# Changing a nanobody against RecX

The target is the regulatory protein RecX from the Chlorobium/Pelodictyon group.

Target sequence: MSASRHDGRKGRTSFQSTPEQALAHAFKLLGLRSHSRRELGEKLQRKGFEETHTARALERLMKLGLLDDRAFGLEFLQSRSRQKPAGRLKLQMELQKHGLERDLVDELLRDYDAKGPCLRAAEKKLRTLGSAPGPKEREKLIRFLSGRGFMWEEIREALNELLTENGEGYA

Starting nanobody, numbered sequentially rather than by an antibody scheme: EVQLVESGGGLVQTGDSLRLSCAASGSDEEHYLVAWFRQAPGKQRELVARVNQNGGAVYADFAKVRFTISRDTAKQTVYLQMSSLRPEDTAVYYCAVGVSYSLYWGQGTQVTVSS

Co-folded model of the target and the binder:
């Protein structure tokens, strides 16, 4: 028994789950922005496309080069670099949240050097802490940078460049 | 219902530039995805570049430096500016346009780059 998925009103086209309609809807989504394979698949399923039709559409898009998780990850990182700086750990979580596989995420971030971004984030935060931050402000800075996903080595190097040995603005 | 006509192909020499055009007609619906593909003899069709609704462009690696995709929405025309052409760019170039739930392809325009 097959029932219309529309509300049955006259003059409206019924929703169909076909490989062709899934592919066409995927083109609409890709026209808005790049997507990962998982993200696009989830959106197609939420729209009501059957899993097999979604899989066929994604396969066709991958063969055409319109769906490519590596390209998505590179674009994401480029766009993300224009926002507030983030450390490797945060970028790893964000890429995985978008559905990229662990091995690909590791590859994309293999040469990511977070020292510059960490220093820039630290400089900006220091401006909000005043001209001569003390030990409490140093601890706030460390907590802030850790929350942005920076690792201790990057944080330590930023502190050494911006602050004195004891973490205070003794200058 | 959308008709796509590519033009601007031809025979050129290594180092030359060409501008391909793709004119769309037959529908006033928004063209939310526009792309150029190419197919060399014996090879699979591959993406060259695409442009989304906000004007953002995505390029294949071989095209990033040398090619520029653009669109003129008033004329319903999309362009592929190709610079520093090489013999390996020899292919039939196709445009594709996403409209509503349909993907349309042009018939292609031949680009031949001699050494």
């Amino acid at each position: 028994m097959s029932a219309s998925r529309h509300d049955g009103r006259k003059g409206r086209t019924s929703f169909q789950s076909t490989p062709e309609q899934a592919l066409a809807h995927a083109f609409k989504l890709l026209g808005l922005r790049s997507h990962s394979r998982r993200e696009l698949g989830e959106k197609l399923q939420r729209k009501g496309f059957e899993e097999t039709h979604t899989a066929r559409a994604l396969e066709r898009l991958m063969k055409l080069g319109l769906l490519d998780d590596r390209a998505f990850g590179l674009e994401f990182l480029q766009s993300r670099s224009r926002q507030k700086p983030a450390g490797r750990l945060k970028l790893q979580m964000e890429l995985q949240k978008h559905g990229l596989e662990r091995d690909l995420v590791d590859e994309l971030l293999r040469d990511y050097d977070a020292k510059g971004p960490c220093l820039r984030a630290a400089e900006k935060k220091l401006r909000t802490l005043g001209s001569a931050p003390g030990p409490k402000e140093r601890e706030k800075l460390i907590r802030f940078l850790s929350g942005r996903g920076f690792m201790w080595e990057e944080i330590r190097e930023a502190l050494n460049e911006l602050l004195t040995e004891n973490g205070e603005g003794y200058a | 219902e959308v008709q796509l006509v590519e033009s601007g192909g031809g025979l050129v020499q290594t180092g030359d530039s060409l501008r391909l055009s793709c004119a769309a007609s037959g529908s006033d619906e928004e063209h939310y995805l526009v792309a150029w593909f190419r197919q060399a003899p014996g090879k699979q069709r591959e993406l060259v570049a695409r442009v989304n609704q906000n004007g953002g462009a995505v390029y294949a690696d071989f095209a990033k430096v040398r090619f520029t995709i653009s669109r003129d929405t008033a004329k319903q025309t999309v362009y592929l500016q190709m610079s520093s052409l090489r013999p390996e760019d020899t292919a039939v170039y196709y445009c594709a346009v996403g409209v509503s739930y349909s993907l349309y392809w042009g018939q292609g325009t031949q680009v031949t780059v001699s050494s």

All structures and binding outcomes here are computer predictions, not measurements.

## R50I + L103I

Is the nanobody predicted to be a worse binder after R50I + L103I?

Result: Yes, far worse.

In the starting design, R50 in CDR2 hydrogen-bonds to the target's S34 and L30 backbone, while L103 in CDR3 rests on target F27. Isoleucine cannot make those side-chain bonds, a plausible cost, though either change could matter. The mutant cannot be placed reliably, so the start remains the working design.

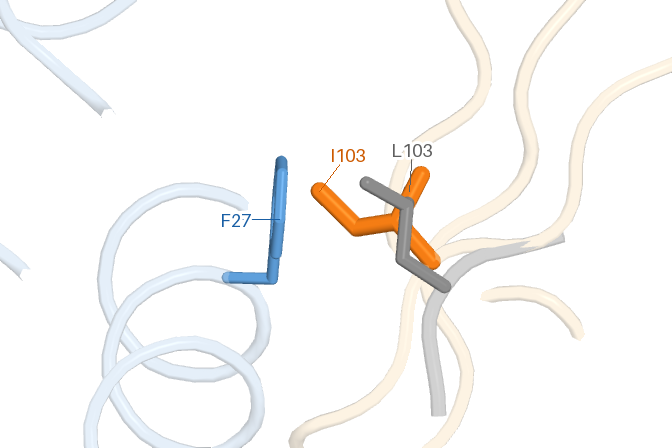
L103I near target F27, with the mutant laid onto the earlier pose: old side chain gray, new one orange, target residues blue. These views use one predicted model apiece and draw its polar contacts as dashes; a bond that most other predictions lack is treated as absent in the text.

## Y32D + L33Y

If Y32D + L33Y were made, would predicted binding suffer?

Result: Yes, it would.

Both positions are in CDR1. Y32 lies against target K28, and L33 against target F27, L30 and G31. Aspartate might seem a good partner for lysine, but no trustworthy pose emerges to support that pairing. Tyrosine may also be too bulky for leucine's place.

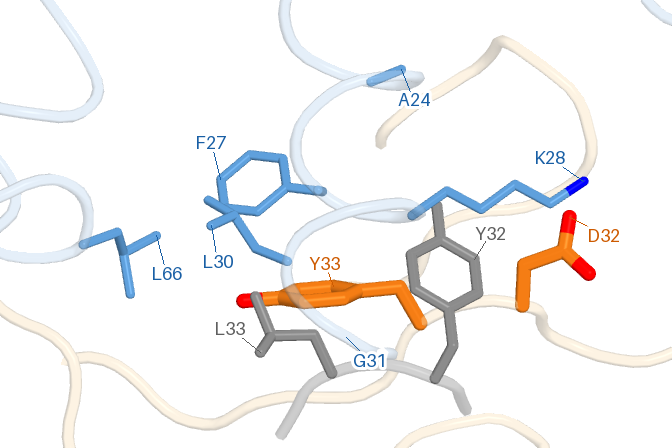
Y32D and L33Y with target F27, K28, L30 and G31.

## R50F + L103W

Is R50F + L103W predicted to be beneficial, detrimental or neutral?

Result: Strongly detrimental.

Aromatic rings replace the arginine that bonds to target L30 and S34 and the leucine that meets F27. The binding position becomes uncertain. Like isoleucine, phenylalanine cannot supply R50's hydrogen bonds, but position 103 has again changed alongside it.

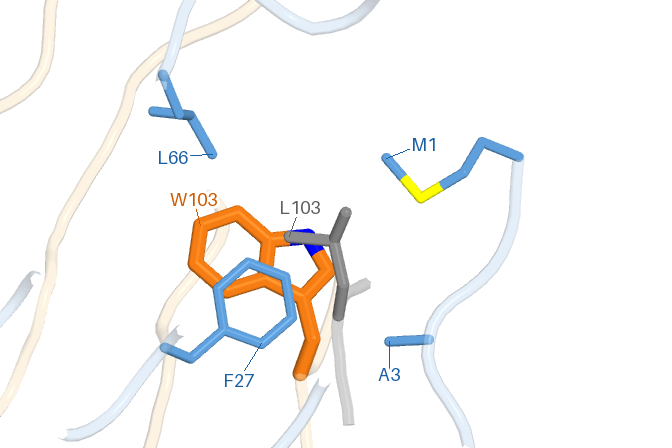
L103W with target residues including F27 and L66.

## L33R + N52Y + N54H

Is L33R + N52Y + N54H a predicted improvement on the working design?

Result: No, it is a large step backward.

The binder's L33 gives way to a charged side chain beside the nonpolar F27 and L30 of the target, probably a poor match. In CDR2, N52 had touched target G31, while N54 had no lasting contact. Without a dependable pose, the three effects cannot be separated.

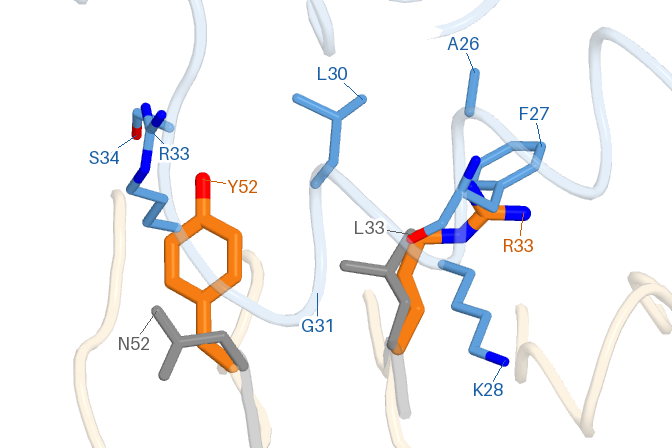
L33R and N52Y near target F27, L30 and G31, with the mutant laid onto the earlier pose.

## Q53Y + S100G + Y101A

If Q53Y + S100G + Y101A were the only difference, would predicted binding stay the same?

Result: No, it would increase.

In CDR2, Y53 keeps glutamine's backbone hydrogen bond to target G31. In CDR3, G100 brushes target F27 as well as A24, which serine already grazed. A101 meets target E20, where tyrosine lay against Q21 and H25.

The pose shifts: the binder's L33 trades target G31 for L66, and N52 reaches target R33. Smaller CDR3 side chains may let the nanobody settle differently against the helix, though no single change can take the credit. This becomes the working design.

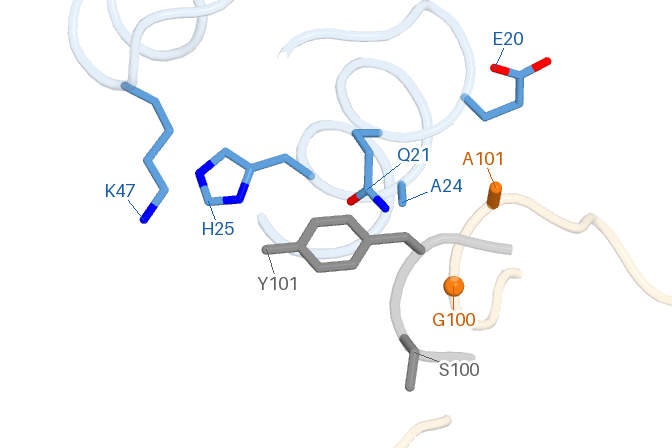
S100G and Y101A with target E20, Q21, A24 and H25.

## A57G + S102T

Is the A57G + S102T mutant predicted to bind less well than the working design?

Result: No, it binds better in the model.

Position 57 in CDR2 only skims target E75, and position 102 in CDR3 only skims F27, both before and after. The contacts do not explain the gain, although glycine and threonine could alter the loops' preferred shapes. Both changes are carried forward.

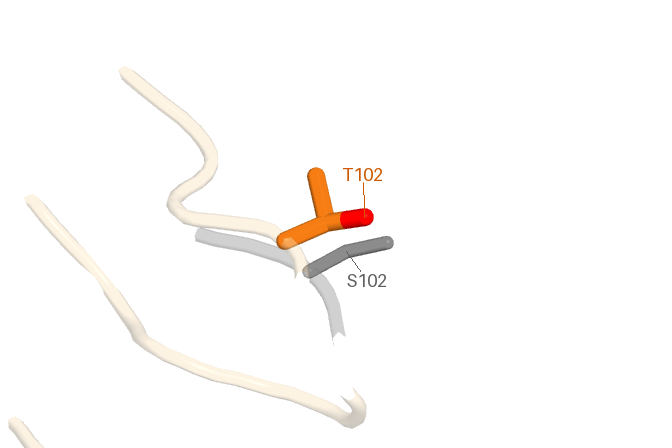
S102T, with no target residue close enough to be drawn.

## V58R

Does V58R leave the nanobody a worse predicted binder?

Result: Yes, it does.

V58 in CDR2 lightly touches target S34, A71 and E75. Arginine forms a salt bridge with E75, and framework L47 gains contact with target L66. The salt bridge may not repay the cost of immobilizing a long side chain and stripping water from the charges. Valine stays.

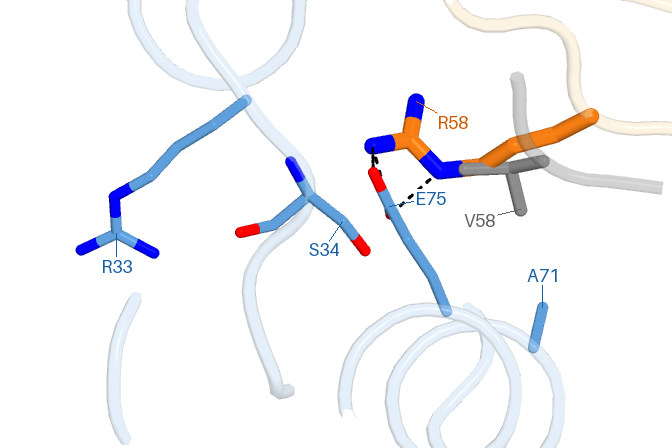
V58R with target S34, A71 and E75.

## Y32W + L33P + G57R

Would Y32W + L33P + G57R hurt predicted binding?

Result: Yes, severely.

Y32 had grazed target G31 and G57 had grazed E75, but neither replacement holds a contact. P33 keeps target F27 while exchanging L30 and L66 for K28 and G31.

The nanobody shifts, with its A35 meeting target F27 and its R45 and L47 engaging L64. Meanwhile N52 loses target R33, and A101 loses E20. Proline may distort CDR1, but it is only one of three suspects.

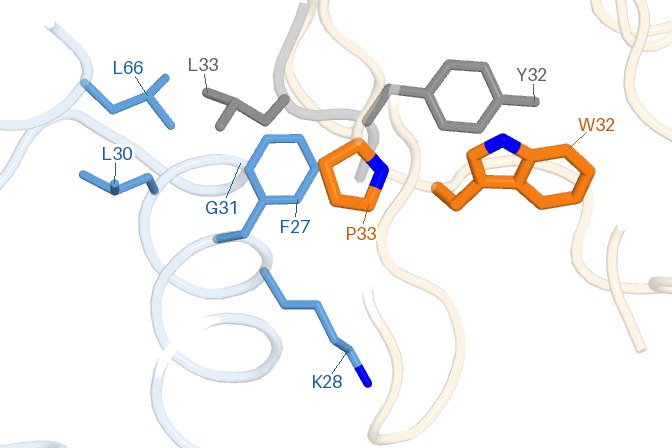
Y32W and L33P with target F27, K28, L30, G31 and L66.

## V58I

Which label fits the prediction for V58I: beneficial, detrimental or neutral?

Result: Neutral.

The slightly longer isoleucine makes firmer contact with target E75 than valine does. A little extra hydrocarbon against a charged residue probably offers little reward. The working design keeps valine.

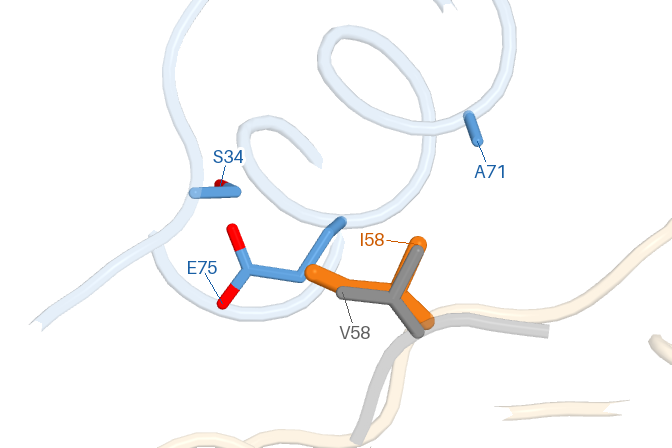
V58I with target S34, A71 and E75.

## Y32P + L33R + Y53H

Does Y32P + L33R + Y53H improve predicted binding?

Result: No, it is a major setback.

Proline constrains CDR1 where Y32 brushed target G31. Arginine replaces the leucine lying against target F27, L30 and L66, again bringing charge to a greasy patch. Histidine could in principle keep Y53's backbone bond to G31, but the model finds no convincing arrangement, so the cause stays uncertain.

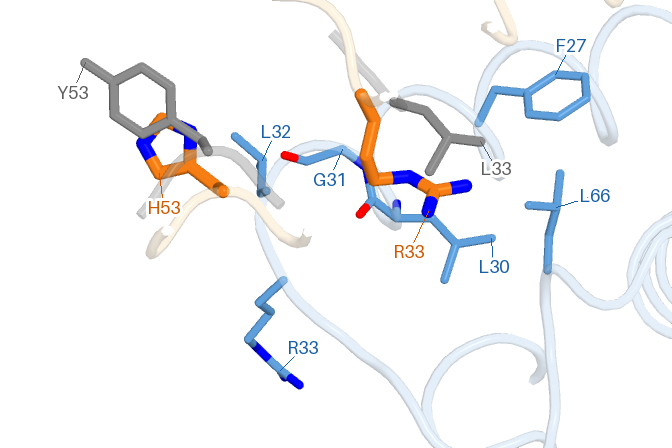
L33R and Y53H with target F27, L30, G31, L32 and L66.

## H31Y

With H31Y as the only difference, would predicted binding remain the same?

Result: Yes, about the same.

H31 in the binder's CDR1 rests against target L32, whereas tyrosine makes no persistent contact. That histidine contact therefore seems to contribute little. The change is not kept.

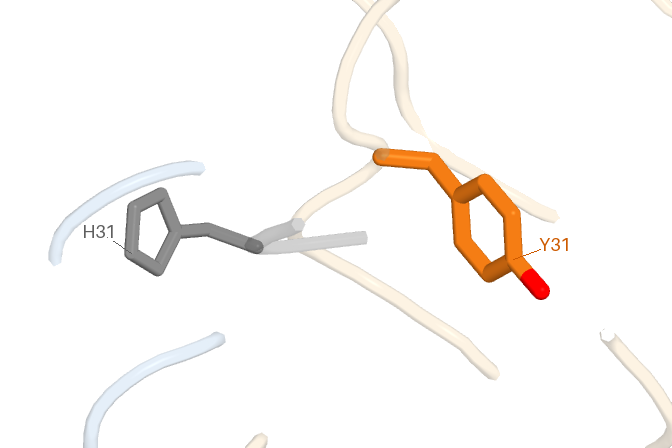
H31Y, with the old binder laid onto the new pose and no target residue near enough to draw.

## R50W + G100L

Is R50W + G100L expected to bind less well than the working design?

Result: Yes, less well.

At this stage, R50 hydrogen-bonds to the backbone of target L66. Tryptophan loses that bond and instead lies against L30, S34 and L66. L100 only grazes target L23, A24 and F27, adding little over glycine.

Elsewhere, N52 meets target G31 and N54 bonds to the target's L32 backbone, but framework F37 loses L66. Ring contacts may be a poor substitute for arginine's bonding, though leucine could share the blame.

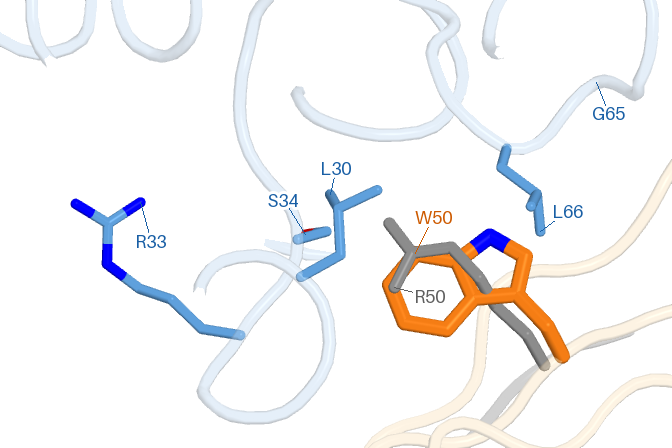
R50W with target L30, S34 and L66.

## Y53G

Is the nanobody a poorer predicted binder after Y53G?

Result: Yes, it is.

The backbone hydrogen bond from position 53 moves from target G31 to L32. N52 loses target R33, while L47 gains L66. Because a backbone bond survives, the side chain itself seems to matter, perhaps by steadying CDR2 where glycine leaves it too flexible.

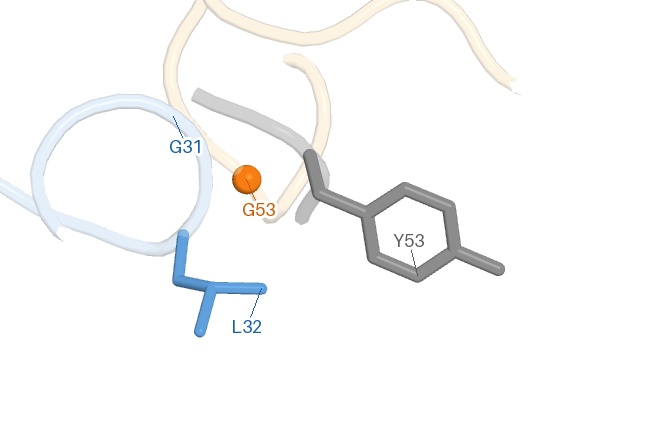
Y53G with target G31 and L32.

## L33D + G57N

If L33D + G57N were made, would modelled binding suffer?

Result: Yes, greatly.

Aspartate replaces the leucine touching target F27, L30 and L66, and asparagine replaces the glycine near E75. No reliable pose results. Burying a negative charge among nonpolar side chains is costly, making L33D a likely, though not isolated, cause.

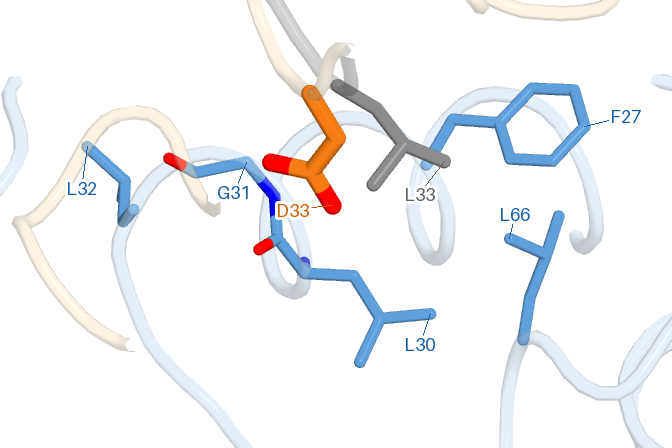
L33D near target F27, L30 and L66, with the mutant laid onto the earlier pose.

## H31E + R50I + V58P

Does the model rate H31E + R50I + V58P beneficial, detrimental or neutral?

Result: Highly detrimental.

Glutamate replaces the histidine beside target L32, isoleucine removes R50's bond to the L66 backbone, and proline restricts CDR2 near target E75. The mutant's placement is unresolved. Positions 31 and 58 have each tolerated a milder change, so suspicion falls on R50I, but glutamate and proline could do their own damage.

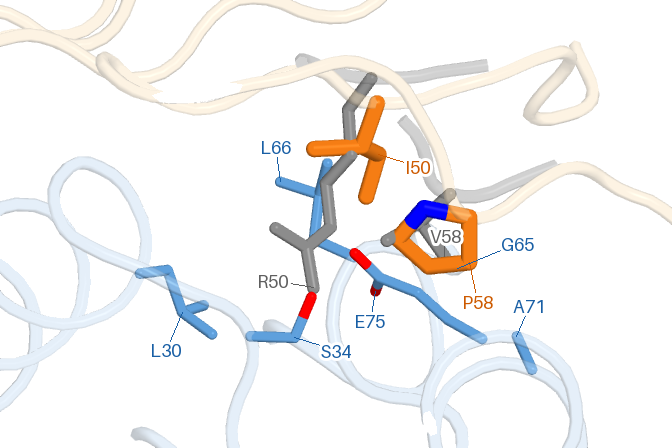
R50I and V58P near target L30, S34, L66 and E75, with the mutant laid onto the earlier pose.

## L33I

Is L33I a predicted improvement over the working design?

Result: Yes, an improvement.

Isoleucine keeps leucine's contacts with target F27 and L66 but gives up L30. Y53 now settles against target G31 and L32, while N52 loses target R33. Isoleucine has the same size and nonpolar character but branches nearer the backbone, which may suit this patch and help CDR2 seat itself. L33I joins the working design.

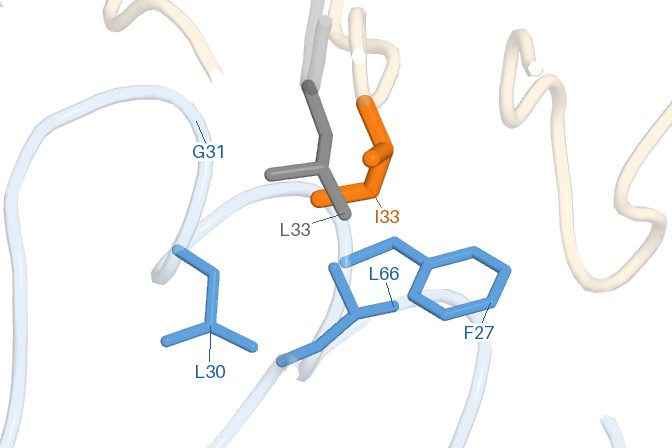
L33I with target F27, L30, G31 and L66.

## Y32W + G57T

If Y32W + G57T were the only difference, would predicted binding hold steady?

Result: No, it would fall sharply.

Y32 only brushed target G31, whereas W32 presses against both G31 and F27. Framework W105 also gains target L64. However, I33 loses F27 and L66, and R50 loses the bond it now makes to the L30 backbone. Tryptophan may be displacing more valuable contacts. Position 57 has no stable target contact either way, but threonine could change the shape of CDR2.

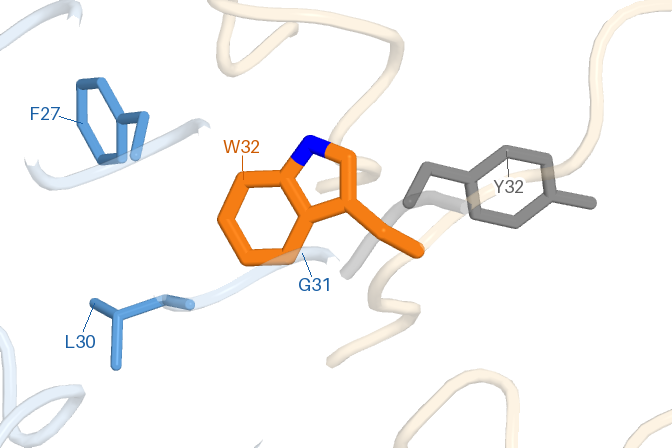
Y32W with target F27, L30 and G31, the old binder laid onto the new pose.

## H31I + V58R

Is the H31I + V58R mutant predicted to bind less well?

Result: Yes, much less well.

Neither histidine nor isoleucine at binder position 31 holds a target contact here. R58 goes beyond valine's light touch, forming a salt bridge with target E75 and a hydrogen bond to S34. I33 gains target L30 and W105 gains L64, but R50 loses its own S34 bond and Y53 no longer lies against G31.

The new arginine may compete with R50. V58R alone also lowered predicted binding earlier, though H31I could contribute here.

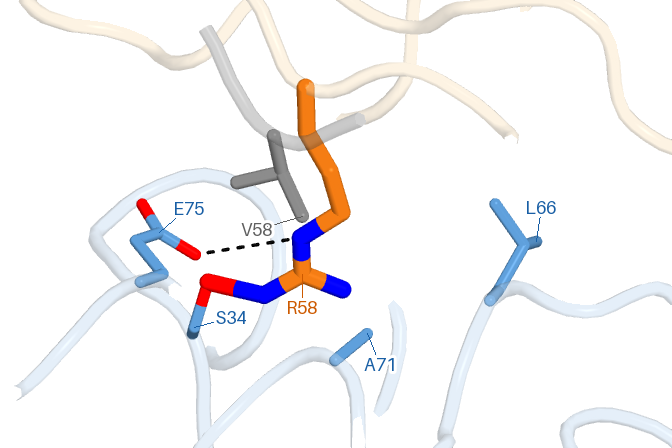
V58R with target S34, L66, A71 and E75.

## The final design

The best design carries L33I + Q53Y + A57G + S100G + Y101A + S102T. It is predicted to bind far better than the start, with moderate confidence in the modelled interface.

Final sequence: EVQLVESGGGLVQTGDSLRLSCAASGSDEEHYIVAWFRQAPGKQRELVARVNYNGGGVYADFAKVRFTISRDTAKQTVYLQMSSLRPEDTAVYYCAVGVGATLYWGQGTQVTVSS

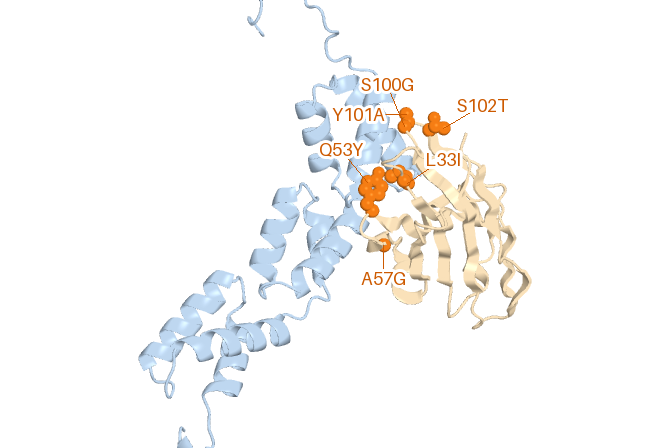
The whole final complex, with the target pale blue, the binder pale orange and side chains that differ from the start as orange spheres.

## What RecX wants from a binder

The predictions favor nonpolar cover for the target's F27, L64 and L66. Binder I33 meets F27 and L66, framework F37 meets L64 and L66, framework L47 meets G65 and L66, and L103 meets L64. At position 33, isoleucine does best, followed by leucine. Mutants with a charge, an aromatic ring or proline there all fare worse, although each carries other changes.

In CDR2, the predictions favor arginine at 50, bonding to target S34 and the L30 backbone. Every mutant replacing it loses ground, though none tests it alone. Tyrosine suits 53, where it makes a backbone bond to G31 and lies against G31 and L32, while glycine does worse.

In CDR3, small residues appear to suit 100 and 101, with A101 against target E20 and A24. These changes arrived together with Y53, just as G57 arrived with T102, so their individual value is unknown.

The predictions argue against arginine at 58, where valine or isoleucine suffices, and more tentatively against replacing Y32 or G57. Above all, they discourage buying a new salt bridge or aromatic contact at the expense of those already made by I33, R50 and Y53.